Mutating a nanobody against a DUF3806 protein

The target is a DUF3806 domain-containing protein from Micromonosporaceae, possibly just one domain of it. Its site combines a strand, helical faces bearing lysines and aromatic rings, and nearby loops.

Target sequence: MSQFFDRFRRPAEPTDEETAEAMRDLAEVFRSGSKAEGVPFGWGPDEADRLDGLCDAFLATGPTAERRHSVVMSMGAFLGELLVRNGGGLWAYDTKENAAVVVLPNGLRAFPHNKVAKRLDLGPEQSISAFYRYALTRE

Starting nanobody: QVQLQESGGGLVQAGGSLRLSCVASGRGLSIDNIVWFRQAPGKERKFVAAIRGGSIEYAESVKGRFTISRDNAKNTVHLQMNSLKPEDTAVYYCHSRIEEYDVSYWGKGTQVTVSS

Structure prediction before any mutation:
Amino acid sequence: MSQFFDRFRRPAEPTDEETAEAMRDLAEVFRSGSKAEGVPFGWGPDEADRLDGLCDAFLATGPTAERRHSVVMSMGAFLGELLVRNGGGLWAYDTKENAAVVVLPNGLRAFPHNKVAKRLDLGPEQSISAFYRYALTRE
Amino acid sequence: QVQLQESGGGLVQAGGSLRLSCVASGRGLSIDNIVWFRQAPGKERKFVAAIRGGSIEYAESVKGRFTISRDNAKNTVHLQMNSLKPEDTAVYYCHSRIEEYDVSYWGKGTQVTVSS
């Protein structure tokens, strides 16, 4: 076994701060990719409503599983970051679900990556817009 | 406003019993899928018992001593805890996963303390 890596041993689970940093970076990957495709995204409260249509356009390209995974990660991070910025949420790592989640001020935990994955897998009845509104309009 | 509210915790001697309640209130929050977790001081939050639709599951450490049940009329899930041991001392949380919206919600917890 390489003893070199013992000095740089990483935590078994990321901290919430490490999770937030990673998610911000992935959200920028999404924004950069979307801008390169002629579809720029900002951080406004209505940006999530545009994601359902983007999912439909993406699926129409016949994406590989690898490209699908990449989109789930980057678009999910962007969607979660919208909840952070517009809903007062905070990123956290959920060890039980083994996933990054957004914790909202009322204690609700939102799973944006799961939502994007379901939207791509199951279609329009798994609306990203409905998820976003549900998470933000819980009084 | 959506909330899960635990109650029924307290101080009890070993061998005693407590009945915890988890009341769900608010739009879109269901008691169909309720999971109880507990967290002892300085330890990770651990699974205790779940009621998911028609299925019930228990952690091995509580089988035969704890019973989970649903009261649809009161929108409440109960955790009946019998034969309590000092090792059962923890904050008990109820948790609901709302699959339609890919969200979950935790109650604020109720303290259970079992003295020897």
């Amino acid at each position: 076994m390489s003893q070199f890596f013992d000095r740089f041993r990483r935590p078994a689970e990321p901290t919430d701060e490490e999770t937030a940093e990673a998610m911000r970076d992935l959200a920028e990957v999404f924004r950069s990719g979307s801008k390169a495709e002629g579809v720029p995204f900002g951080w406004g409260p209505d940006e999530a409503d545009r994601l359902d249509g983007l999912c439909d356009a993406f699926l129409a390209t016949g994406p590989t599983a690898e490209r699908r995974h990449s989109v789930v990660m980057s678009m999910g991070a962007f969607l979660g970051e919208l909840l952070v910025r517009n809903g007062g949420g905070l990123w956290a790592y959920d060890t039980k679900e083994n996933a990054a989640v957004v914790v909202l001020p009322n204690g609700l935990r939102a799973f944006p990556h799961n939502k994007v994955a379901k939207r791509l897998d199951l279609g329009p009845e798994q609306s990203i817009s409905a998820f976003y509104r549900y998470a933000l309009t819980r009084e | 406003q959506v909330q899960l509210q635990e109650s029924g915790g307290g101080l009890v001697q070993a061998g005693g019993s407590l009945r915890l309640s988890c009341v769900a209130s608010g739009r879109g929050l269901s008691i169909d899928n309720i999971v109880w977790f507990r967290q002892a001081p300085g330890k990770e939050r651990k699974f205790v018992a779940a009621i998911r639709g028609g299925s019930i599951e228990y952690a091995e450490s509580v089988k035969g001593r704890f019973t989970i049940s649903r009261d649809n009329a009161k929108n409440t899930v109960h955790l009946q805890m019998n034969s309590l041991k000092p090792e059962d001392t923890a904050v008990y949380y109820c948790h609901s996963r709302i699959e339609e919206y890919d969200v979950s919600y935790w109650g604020k917890g109720t303290q259970v303390t079992v003295s020897s």

Numbering is sequential along each chain, rather than by an antibody scheme. All structures and binding changes are computed, not measured.

The nanobody, our first working design, engages mainly through its CDR3 loop. Its D102 and S104 form backbone hydrogen bonds with the target's F111 and R109, and D102 also makes salt bridges to the target's K115 and K118. Mutated positions always belong to the binder.

With Y to M at position 101 and D to H at position 102, affinity will probably fall sharply. The mutant has no reliable pose. Losing the ring against target Y134 and the acid between the lysines could both matter.

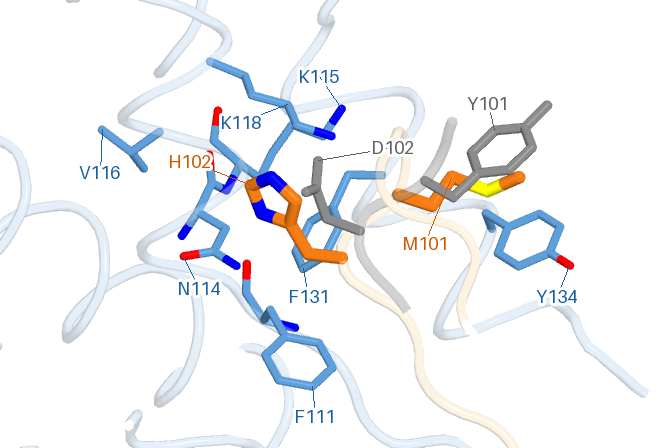
Y101M and D102H laid onto the earlier pose near target K115, K118 and Y134, with old side chains gray, new ones orange and target residues blue. Throughout, dashed lines are the polar contacts of just the one model drawn; only those that persist from model to model count as bonds in the text.

The mutant with D to Y at position 102 and Y to F at position 105 is likely to bind far less avidly than the working design. It cannot be placed with confidence. Position 105, beside target G107 and L108, loses only a hydroxyl, so the lost salt bridges at 102 seem the likelier cause.

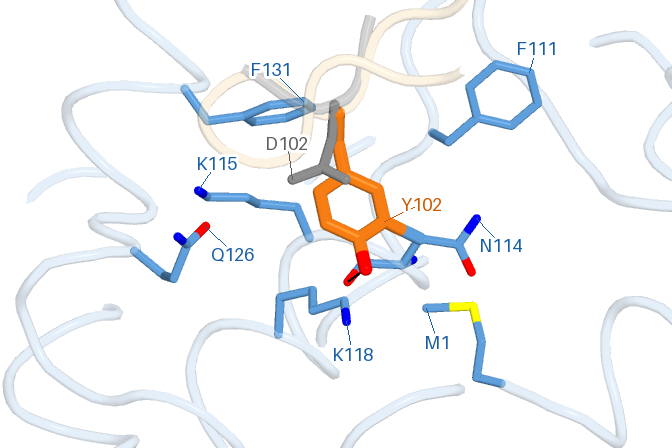
D102Y near target F111, K115 and K118.

For R to I at position 97 and S to G at position 104, the prediction is strongly affinity-reducing. The pose is uncertain. Isoleucine cannot replace arginine's salt bridge to target E97, and glycine may loosen the backbone that pairs with target R109.

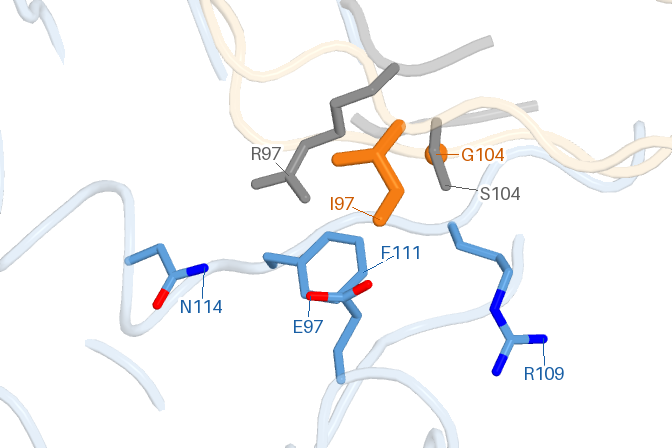
R97I and S104G near target E97, R109 and F111.

Should R to K at position 97 and Y to Q at position 101 be made, recognition is expected to deteriorate. No dependable pose emerges. Lysine keeps the charge but lacks arginine's flat end, which may suit target F111, while glutamine offers target Y134 no ring.

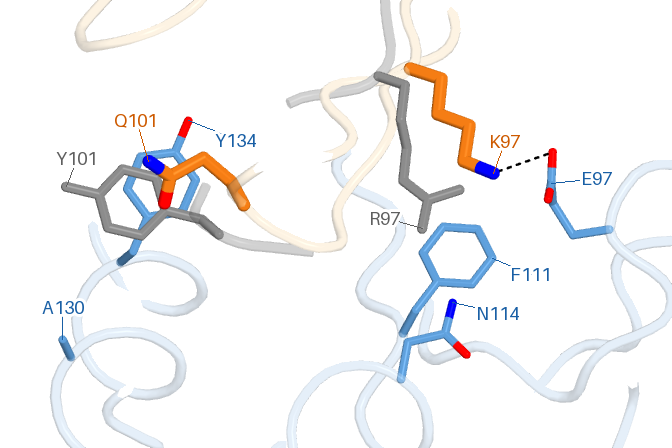
R97K and Y101Q near target E97, F111 and Y134.

Next come Y to F at position 101 and V to N at position 103, and predicted binding worsens. The placement is again doubtful. The ring survives at 101, so suspicion falls on putting polar asparagine where valine touched the target's largely nonpolar L108, A110 and Y134.

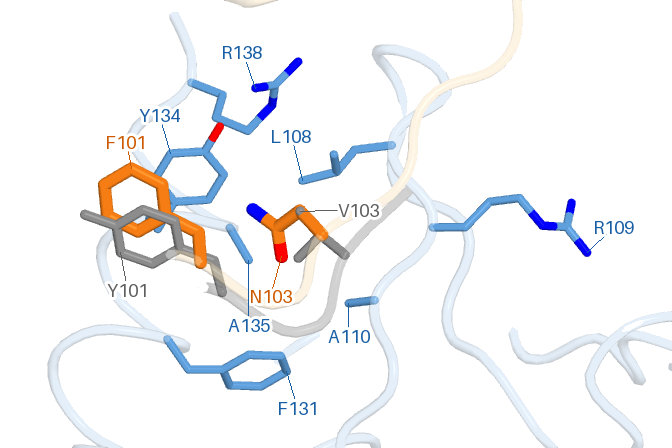
Y101F and V103N laid onto the earlier pose near target L108, A110 and Y134.

In the event of V to W at position 103 and Y to W at position 105, affinity will probably drop steeply. Two bulky rings may crowd the target strand around L108, though without a trustworthy pose this is conjecture.

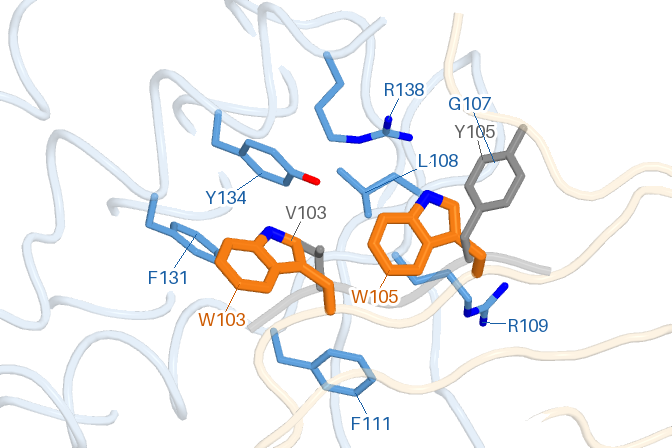
V103W and Y105W near target G107, L108 and Y134.

The mutant with E to Y at position 100 and V to M at position 103 is likely to bind far more avidly, and becomes the working design. Y100 keeps the backbone hydrogen bond to target K115, adds a hydrogen bond to the backbone of target E125 and rests against Q126. Long, flexible M103 leaves target L108 but keeps A110 and Y134 and reaches R109, F131 and A135.

Binder Y101 also gains target A130. The wider coverage apparently outweighs losing binder E99's salt bridge to K118 and D102's contact with F131, though the credit cannot be divided between the mutations.

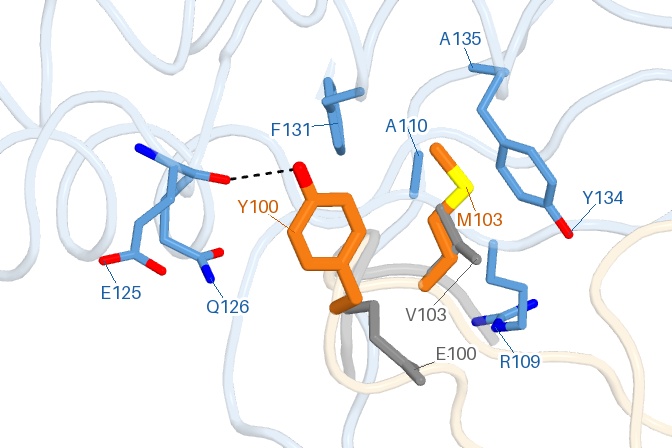
E100Y and V103M near target E125, Q126, F131 and Y134.

For Y to K at position 100 and M to V at position 103, the forecast is a large loss of affinity. Lysine keeps only the backbone bond to target K115, and valine retreats to its original, smaller patch. Binder E99's salt bridge returns, among other contacts, but seemingly cannot compensate.

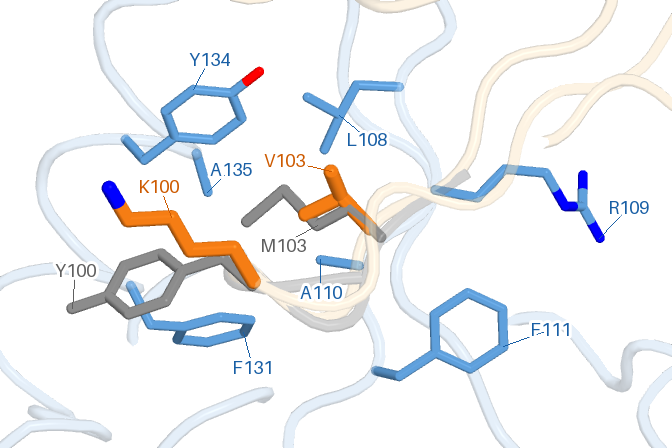
Y100K and M103V near target L108, A110, F131 and Y134.

Should Y to D at position 100 and D to E at position 102 be made, modelled recognition deteriorates greatly. Short D100 only grazes target K115 and Q126, losing both hydrogen bonds. E102 keeps its backbone pairing and the salt bridge to target K118, but not the one to K115. The damage looks greater at 100.

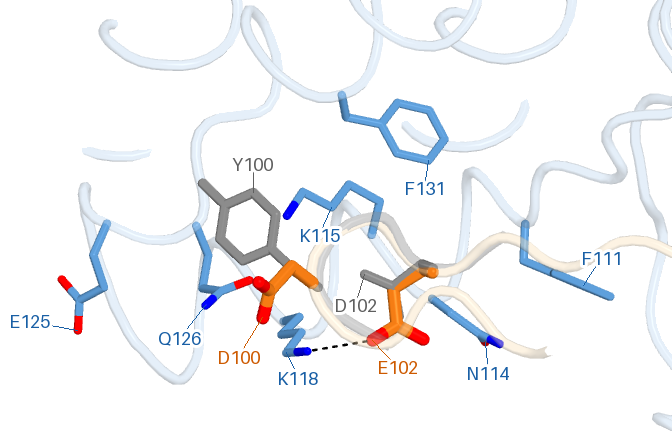
Y100D and D102E near target K115, K118, E125 and Q126.

Now take R to V at position 27 and Y to I at position 105: predicted binding improves, and this becomes the working design. Position 27, in CDR1, keeps its backbone hydrogen bond to target Y134, and isoleucine touches target G107 and L108 as tyrosine did. These unchanged contacts do not explain the gain.

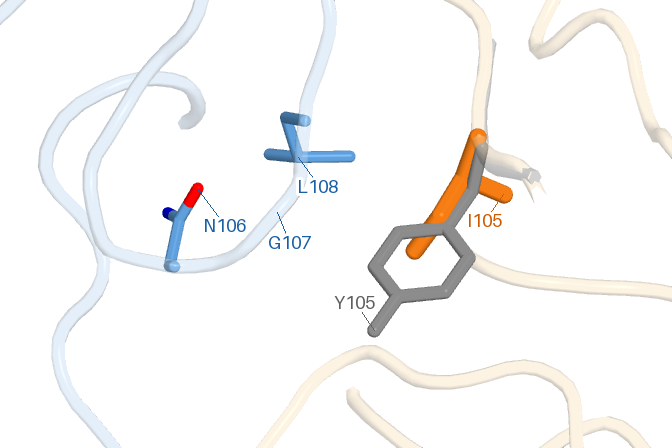
Y105I near target N106, G107 and L108.

With R to Y at position 97 and D to E at position 102, affinity will probably increase, and both mutations join the working design. Arginine bridged to target E97 but also sat near the like charge of target K96. Neutral tyrosine avoids that repulsion, lies against target E97 and F111, and hydrogen-bonds to N114. E102 again gives up the K115 salt bridge, so tyrosine plausibly drives the gain. The result also suggests that E102 was not the main problem when paired with D100.

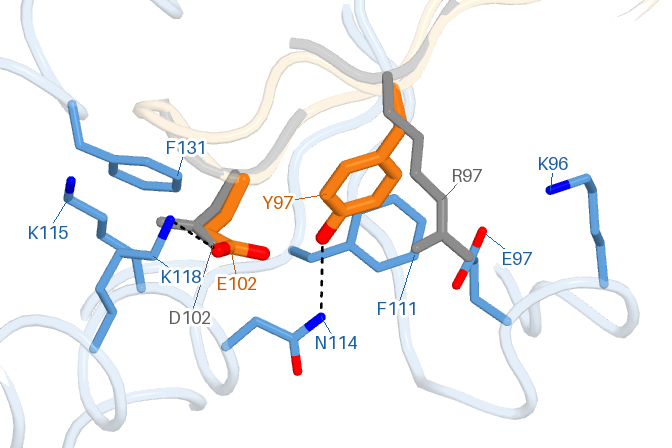
R97Y and D102E near target K96, E97, F111, N114 and K118.

The mutant with Y to H at position 97 and Y to V at position 100 is likely to bind much less avidly. Histidine makes no lasting target contact, and valine retains only the backbone bond to target K115. Both probably lack tyrosine's reach.

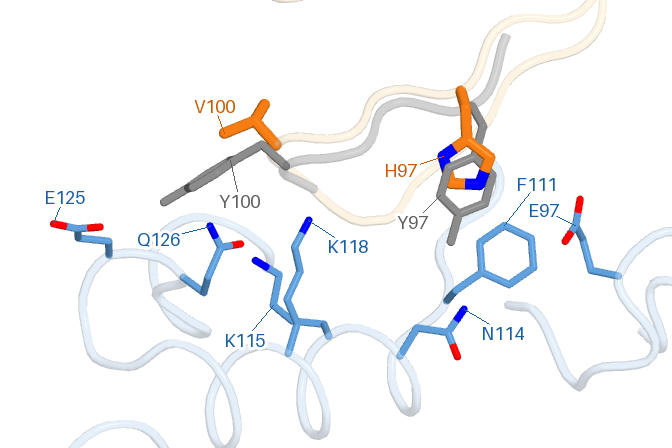
Y97H and Y100V near target F111, N114, E125 and Q126.

For Y to L at position 100 and I to L at position 105, the prediction is affinity-reducing. Leucine at 105 keeps target L108 and touches G107, whereas leucine at 100 loses target E125 and Q126, and binder M103 slips off R109. Hydrophobic bulk alone seems insufficient at 100.

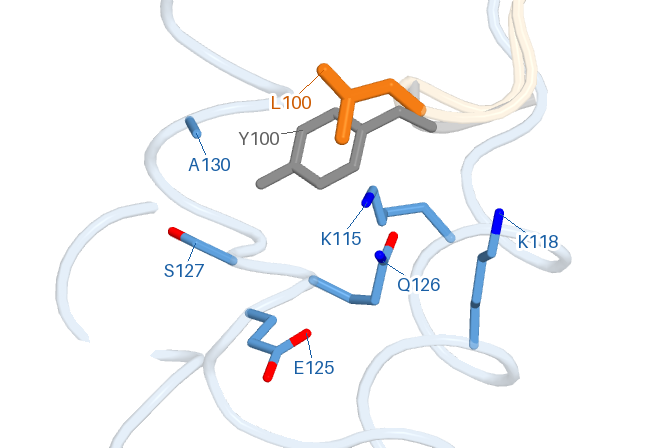
Y100L near target K115, E125 and Q126.

Should Y to L at position 97 and S to W at position 104 be made, recognition is expected to deteriorate badly. The pose is unresolved. Leucine has no hydroxyl for target N114, and tryptophan may disturb the backbone pairing with target R109.

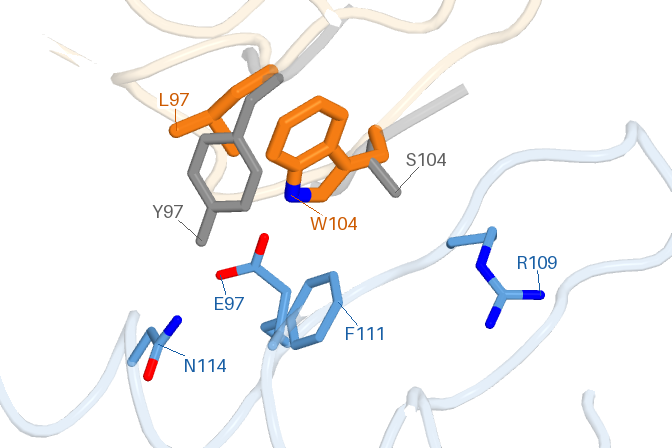
Y97L and S104W near target R109, F111 and N114.

Consider Y to R at position 101 and E to L at position 102: computed binding worsens markedly. No convincing pose is found. The pair removes a ring from target A130, F131 and Y134 and an acid from K118, while adding positive charge near the target's lysines, any of which could hurt.

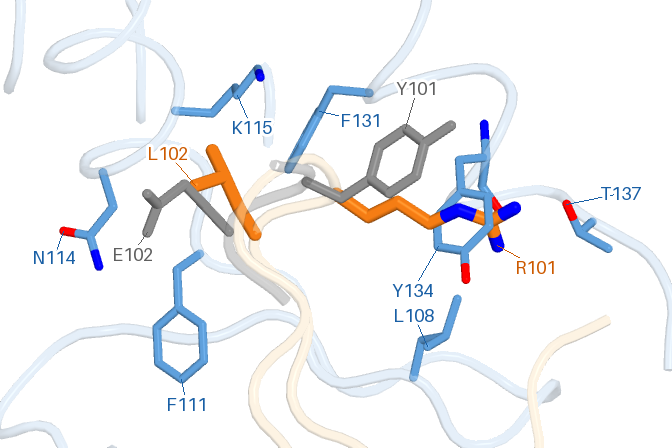
Y101R and E102L laid onto the earlier pose near target K115, F131 and Y134.

In the event of Y to A at position 97 and Y to W at position 100, affinity will probably decrease greatly. Alanine holds no steady contact. Tryptophan merely brushes target K115, K118, E125 and Q126, without tyrosine's hydrogen bonds, suggesting that not just any ring will do.

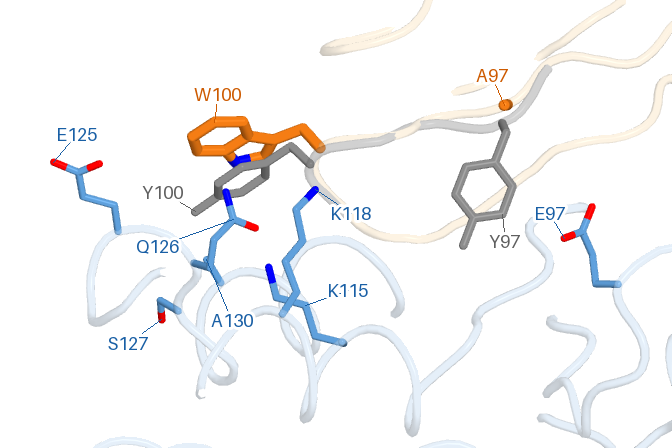
Y97A and Y100W near target E97, K115, E125 and Q126.

The best design is therefore the one carrying V27, Y97, Y100, E102, M103 and I105. It is predicted to bind far better than the start, and its modelled interface is confident.

Final nanobody: QVQLQESGGGLVQAGGSLRLSCVASGVGLSIDNIVWFRQAPGKERKFVAAIRGGSIEYAESVKGRFTISRDNAKNTVHLQMNSLKPEDTAVYYCHSYIEYYEMSIWGKGTQVTVSS

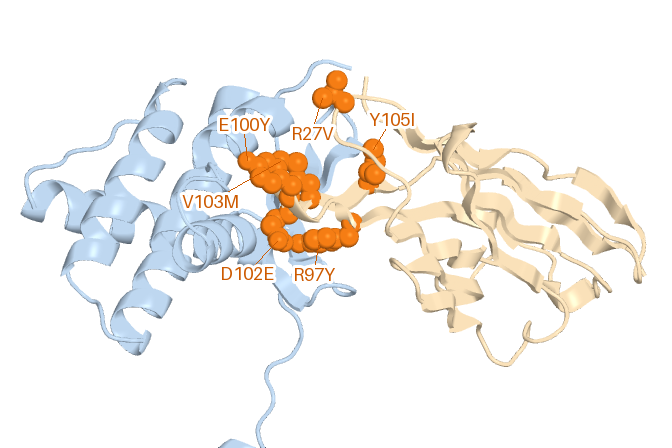
The final complex, with the target pale blue, the binder pale orange and side chains that differ from the start as orange spheres.

The predictions favor a binder whose CDR3 positions 97 and 100 to 104 carry the interface, although paired mutations make each preference an inference. They favor tyrosine at 97 and 100, where a ring can lie against the target while a hydroxyl reaches a partner, N114 or the E125 backbone. Position 101 does best as tyrosine against the target's A130, F131 and Y134, and 103 as a flexible, nonpolar methionine spanning strand and helix. Position 102 wants an acid, D or E, facing target K118, and serine at 104 preserves the backbone pairing with target R109. Isoleucine at 105 and valine at 27 are favored together, for unclear reasons.

The predictions argue against removing the acid at 102, replacing the tyrosines at 97, 100 and 101, putting asparagine at 103 or glycine at 104, and forcing tryptophan into positions 103 to 105.